# Nanobody substitutions against a zinc finger CGNR domain-containing protein

The target is a zinc finger CGNR domain-containing protein from Streptomyces.

Target sequence: MSKTAVISEAEELMAFLNTWLIPNDTRQPTETLPDLATDRDRWDKTFARVPAPVTPAEREELLGLRDELRADVEERGWGRLDTWLQRSPLRARVQEGHLVHRGADTPTGEVLKLAVELVAQGRWTRVRACPDCRWVFYDQSRNNSRVWCSMYAGETGRACGSIAKVKEMRSRSAG

Starting nanobody, numbered sequentially along the chain: QVQLQESGGGLVQPGGSLRLSCAASGTITVINVLGWYRQAPGKERELVASIFPFDVTSYAESVEGRFTISRDNVKNTLYLQMNSLKPEDTAMYYCRDMEDGSWGQGTQVTVSS

Structure prediction before any mutation:
């Protein structure tokens, strides 16, 4: 059996947040989490740390969590994350001289742990949502300055950023 | 840098089929956004098919129902299955990692009688 690389914590969180997406070529919002949540094989191929939800209540909770964490990422804030942590707190533990976090043994608990680990590393603000297509990506730029995703870059009328510039120009001309 | 290499192009008669492959130097997972593009002589490059996380796919109207994009994460390979080929499908076909913008070198598909 060949080994596959283990997805990073940041990549796993982004995969969770991108279970809702808007392909720029169709511009149709697409919801994938409910179907993915009932397909254990595909879940396990996607998520290394977050266990598959078992109950309808767990699935509904994950949908709400995804939506609220997306809102925080889009606003570049953390208020909704903090509210979730107040309801489902993580415990700090020390194991072999290292600080580790432990949450509830639930899919929600593991997602919250992913988010908190990024915050603890100062990396939360590098997880961004494209203002045009709302794709969640990791900003690898030196100065944390990338605003739009690079999907469709170089495609006239389709690249993110160029669509927003055209809309802004038209709005100013109309006013 | 991600390196992409297409293969599987060739000469085929109208109505025939081809399967294009794109081998990547980096890991392809279910979370990557990948696409196939084509460029016919004298025309601009156009997006033919894209695959998004969790196998959400999108196709150009001119190929919908005839072409299928897929990926194999174990083989680290993106595919384009092209059925019912028409002369207007003649083009250089490129794969692309749509997140980092990397392009392959292309593979020629020629559909002629």

All structures and binding effects here, however plausible, are computed rather than measured.

## Trial 1: F52M and E99N

The binder's Phe52, in CDR2, rests against target Leu21 and Pro23. Its Glu99, in CDR3, touches target Trp135 and makes a backbone hydrogen bond to target Ser150. Replacing both is predicted to destabilize the complex, so the starting design stays. No reliable pose emerges, but flexible methionine may cover the nonpolar patch less well than a ring.

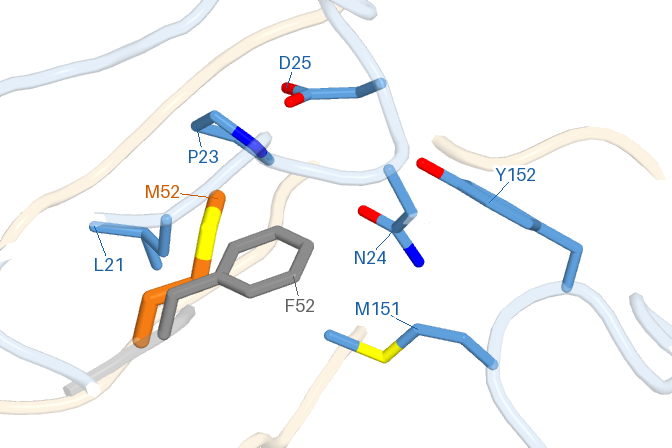
F52M near target Leu21 and Pro23, with the old side chain gray, the new one orange and target residues blue. Only one of the repeated predictions is pictured each time, with dashes for its possible hydrogen bonds; the discussion ignores those that don't recur across predictions.

## Trial 2: P53S and F54Y

In CDR2, Pro53 touches target Trp135. Neighboring Phe54 sits among target Ala15, Thr19, Thr32, Leu36 and Thr46, its backbone hydrogen-bonded to target Arg42. Predicted affinity is lower, and neither substitution is kept. The pose is uncertain; serine could loosen the loop, or tyrosine's hydroxyl could be costly to bury.

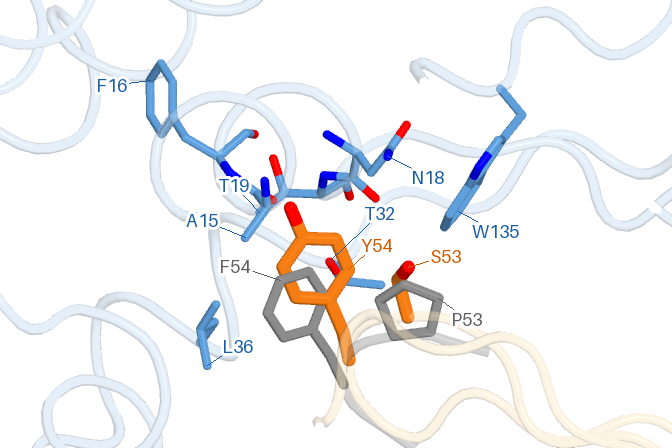
P53S and F54Y laid onto the earlier pose, near target Thr19, Leu36 and Trp135.

## Trial 3: V33R and F52W

Val33, in CDR1, contacts target Trp135 and Met151, while binder Phe52 covers target Leu21 and Pro23. The variant is predicted to bind more tightly and becomes the best design so far.

Arg33 keeps valine's partners. Trp52 keeps phenylalanine's, extends to target Asn24, Asp25 and Met151, and hydrogen-bonds to Asp25. The pose shifts: binder Pro53 reaches target Leu21, binder Met98 gains a backbone hydrogen bond with target Tyr152, and framework Tyr37 leaves target Glu155. Tryptophan's larger ring and NH donor offer a likely explanation, though neither substitution is tested alone.

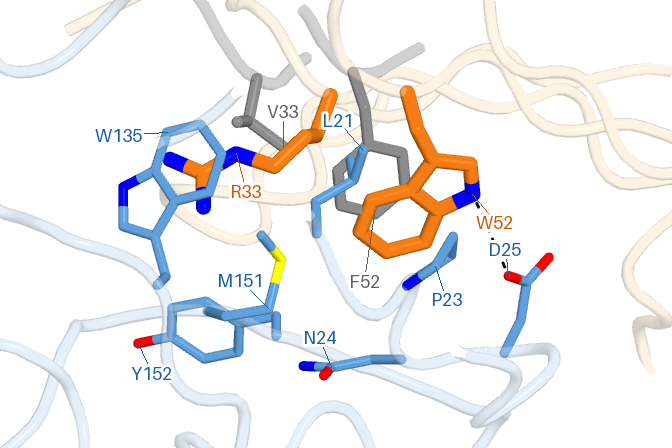
V33R and F52W with target Leu21, Pro23, Asp25, Trp135 and Met151.

## Trial 4: I31L, S58H and M98K

Ile31 in CDR1 only grazes target Ala15 and Trp135, and Ser58 in CDR2 brushes target Asp25 and Thr26. Met98 in CDR3 bonds backbone to backbone with target Tyr152. Together, the substitutions are predicted to stabilize the complex, and all are carried forward.

Leu31 settles against target Ala15, and His58 against target Pro23 and Thr26. Lys98 retains the backbone bond and adds a salt bridge to target Asp25, although binder Asp55 loses its bridge to target Arg42. Closer packing and the new charge pair may both contribute.

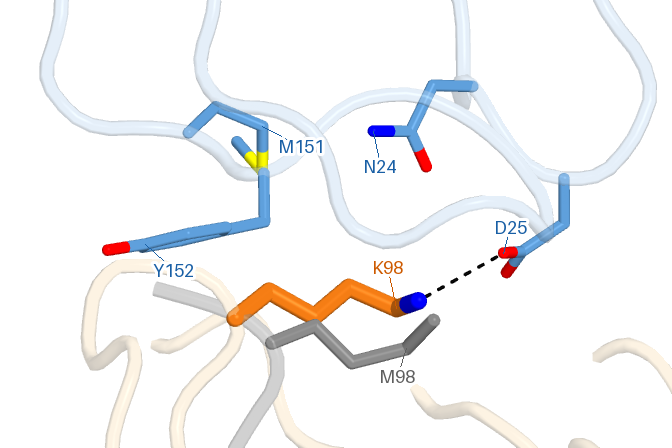
M98K beside target Asn24, Asp25, Met151 and Tyr152.

## Trial 5: F54L and E99T

Binder Phe54 occupies the pocket formed by target Thr19, Thr32, Leu36 and Thr46, and binder Glu99 now lies against target Ser150. Predicted affinity is far lower than for the best design so far. The variant cannot be placed reliably, but leucine may fill the pocket less completely than a flat ring.

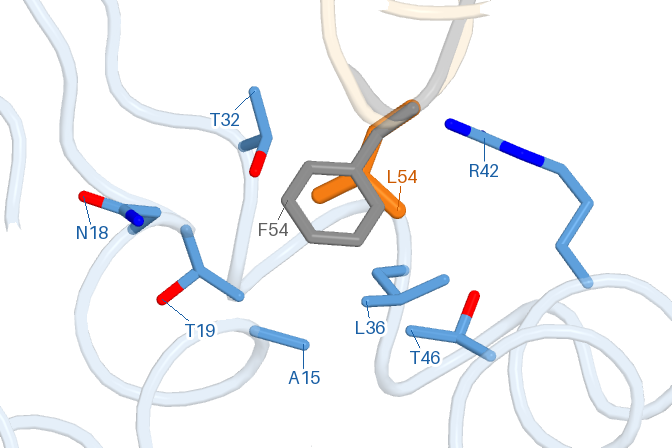
F54L among target Thr19, Thr32, Leu36 and Thr46.

## Trial 6: W52V and E99Y

Binder Trp52 spans target Leu21, Pro23 through Asp25, and Met151, while binder Glu99 meets target Ser150. This pair underperforms badly in silico and is dropped. The new contacts are uncertain, though valine has neither tryptophan's reach nor its donor for Asp25, which plausibly matters.

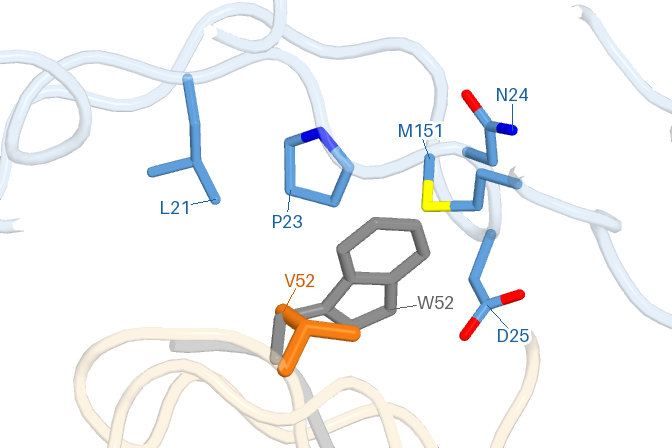
W52V facing target Leu21, Pro23, Asp25 and Met151.

## Trial 7: F54V and E99I

Branched aliphatic residues replace binder Phe54, in its threonine-lined pocket, and binder Glu99, beside target Ser150. The variant is predicted to bind far more weakly and is set aside. No dependable pose results. Valine may leave the pocket partly empty, and isoleucine may suit the polar serine poorly.

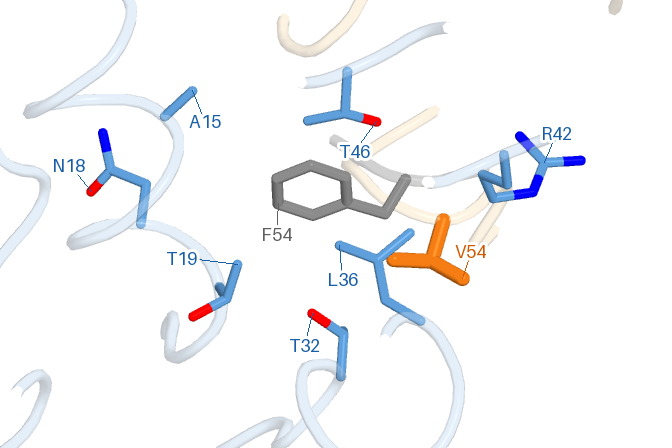
F54V with target Thr19, Thr32, Leu36 and Thr46.

## Trial 8: L31P and S50Y

Binder Leu31 touches target Ala15, and Ser50 in CDR2 hydrogen-bonds to target Asp25. The substitutions are predicted to destabilize the complex greatly and are discarded. The binding geometry is unresolved; proline could distort CDR1, while tyrosine could crowd Asp25.

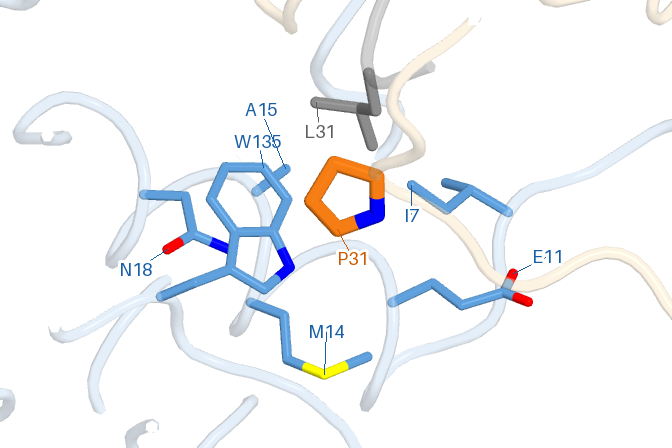
L31P near target Ile7, Glu11, Ala15 and Trp135.

## Trial 9: R33Q and S50N

Binder Arg33 lies along target Trp135 and Met151, and binder Ser50 bonds to target Asp25. The variant underperforms the best design so far in silico.

Gln33 retains only Met151, while Asn50 preserves the Asp25 bond. Binder His58 gains a hydrogen bond to that aspartate, but framework Leu47 loses touch with it. Binder Trp52 leaves target Leu21, and binder Phe54 trades target Thr46 for Asn18. The lost packing may outweigh the polar gains.

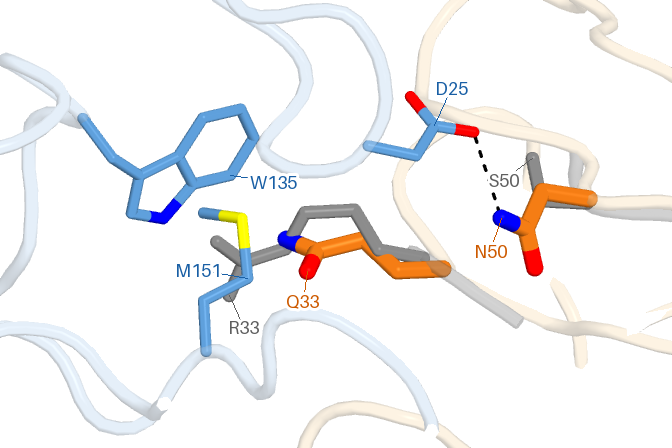
R33Q and S50N beside target Asp25, Trp135 and Met151.

## Trial 10: K98I and E99Q

In CDR3, Lys98 pairs with target Asp25 and bonds to the backbone of target Tyr152, while Glu99 contacts target Ser150. With both charges removed, predicted affinity is lower, and neither change is kept.

Ile98 holds the backbone bond and leans on Tyr152 but cannot form the salt bridge. Gln99 only skims target Ser150 through Tyr152, and binder Trp52 loses target Leu21. The missing charge pair is a likely contributor.

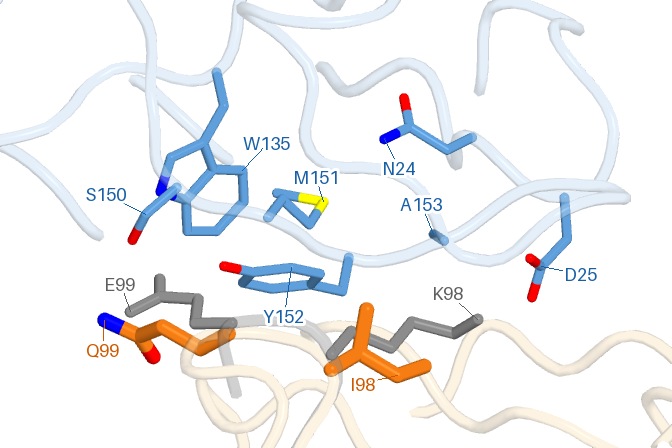
K98I and E99Q near target Asp25, Ser150 and Tyr152.

## Trial 11: S50G and K98L

Binder Ser50 and Lys98 both engage target Asp25, by hydrogen bond and salt bridge respectively. This variant is predicted to bind much more weakly than the best design so far.

Gly50 makes no lasting contact, and Leu98 keeps only the backbone bond to target Tyr152. Binder Asp55 regains its salt bridge with target Arg42, apparently too little compensation for depriving Asp25 of polar partners.

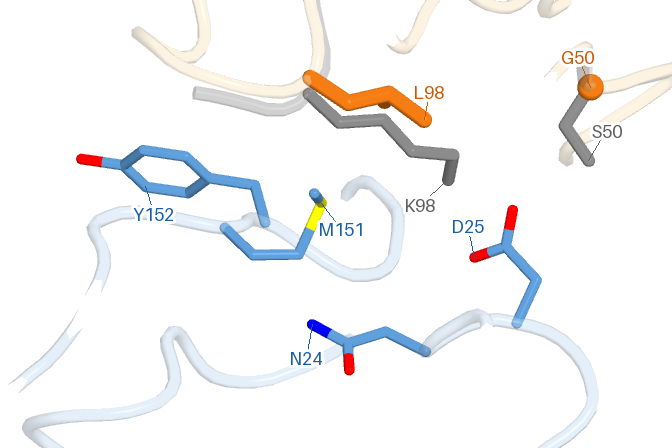
S50G and K98L with target Asn24, Asp25 and Tyr152.

## Trial 12: S50Y and F54H

Within CDR2, Ser50 bonds to target Asp25 and Phe54 fills the pocket beside target Leu36. Predicted affinity is far lower, so both residues stay. Without a trustworthy pose the cause is conjecture: tyrosine may be too bulky, and histidine too polar.

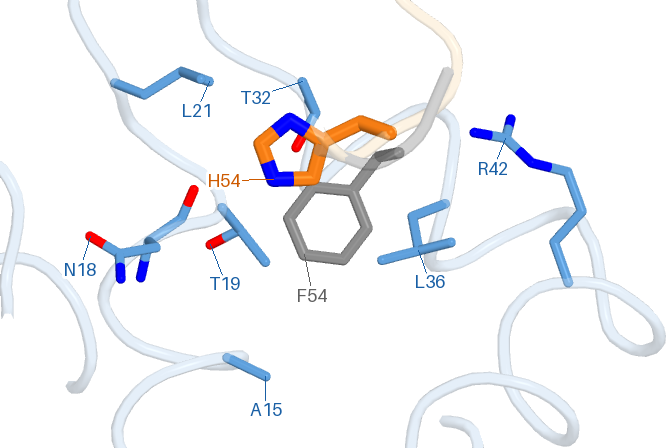
F54H laid onto the earlier pose, among target Thr19, Thr32 and Leu36.

## Trial 13: S50T and F54L

The same binder residues, facing target Asp25 and the Leu36 pocket, change more conservatively. The pair is predicted to destabilize the complex severely and is dropped. Its pose is also unreliable. Threonine keeps a hydroxyl, so its added methyl or the loss of the Phe54 ring may be responsible.

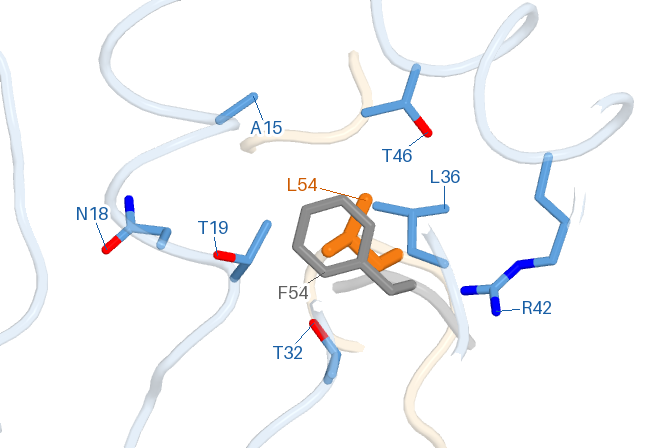
F54L near target Thr19, Leu36, Arg42 and Thr46.

## Trial 14: R33V and D100F

Binder Arg33, against target Trp135 and Met151, reverts to valine. Asp100, in CDR3, has only marginal contact with target Tyr152. The variant outperforms the best design so far in silico and replaces it.

Val33 keeps arginine's partners, and Phe100 has no consistent target contact, so local contacts do not explain the gain. The effect may be indirect: binder Tyr37 and Arg96 now meet target Tyr152, and binder Lys98 adds a hydrogen bond to target Asn24.

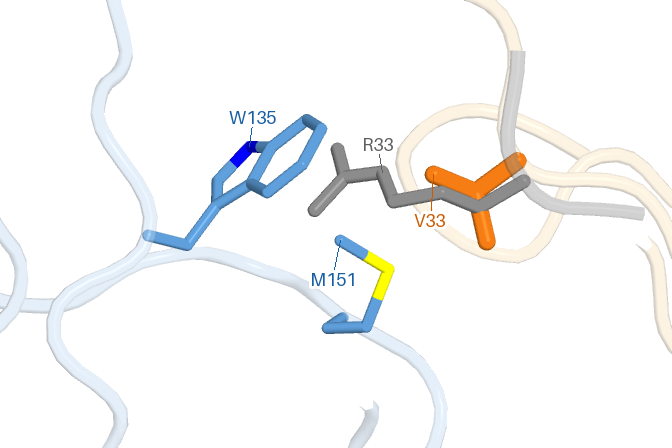
R33V beside target Trp135 and Met151.

## Trial 15: F54Y, H58S and E99R

Binder Phe54 sits in its pocket, and binder His58 touches target Asp25 and Thr26. Binder Glu99 now contacts target Met151 and Trp135, hydrogen-bonding to the latter. The variant is predicted to bind far more weakly and is not kept.

Tyr54 retains the pocket contacts and bonds to the backbone of target Ala15, while Ser58 bonds to Asp25. Arg99 keeps the packing but exchanges the Trp135 hydrogen bond for a backbone bond to target Ser150. Binder Tyr37 leaves target Tyr152, and binder Lys98 loses both Met151 and its backbone pairing with Tyr152. These losses may outweigh the new hydrogen bonds.

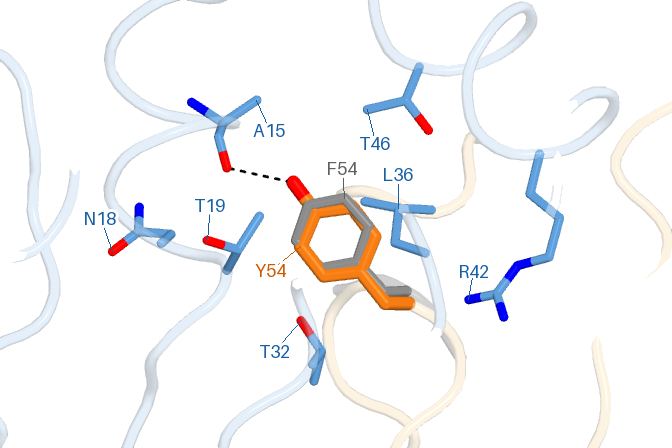
F54Y among target Ala15, Thr19, Leu36 and Arg42.

## The resulting design

The overall best comes from trial 14 and carries I31L, F52W, S58H, M98K and D100F. Its interface is modelled with confidence, and its predicted affinity is far higher than the starting design's.

Final sequence: QVQLQESGGGLVQPGGSLRLSCAASGTITVLNVLGWYRQAPGKERELVASIWPFDVTHYAESVEGRFTISRDNVKNTLYLQMNSLKPEDTAMYYCRDKEFGSWGQGTQVTVSS

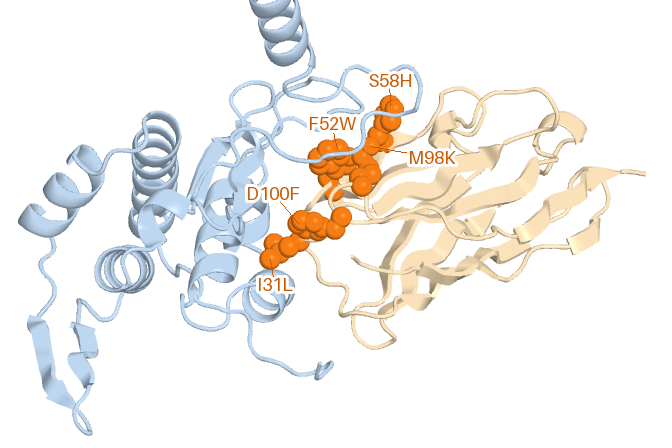
The final complex, with the target pale blue, the binder pale orange and side chains that differ from the start as orange spheres.

## What this target wants from a binder

Substitutions always come in groups here, so individual preferences are inferences. The predictions favor aromatic anchors in CDR2: Trp52 across target Leu21, Pro23 through Asp25, and Met151, and Phe54 among target Thr19, Thr32, Leu36 and Thr46. Around target Asp25, they favor a small hydrogen-bonding Ser50, a positive Lys98 and the ring of His58.

Elsewhere, binder Leu31 offers a nonpolar contact to target Ala15, and binder Val33 and Glu99 meet target Trp135 and Met151, with no positive charge needed at position 33. Binder Phe100 accompanies better packing around target Tyr152, though its own role is unclear.

The predictions argue against shrinking binder position 52, putting proline at 31 or making 98 aliphatic. Every variant that replaces binder Ser50, Phe54 or Glu99 underperforms in silico, even when the change is conservative.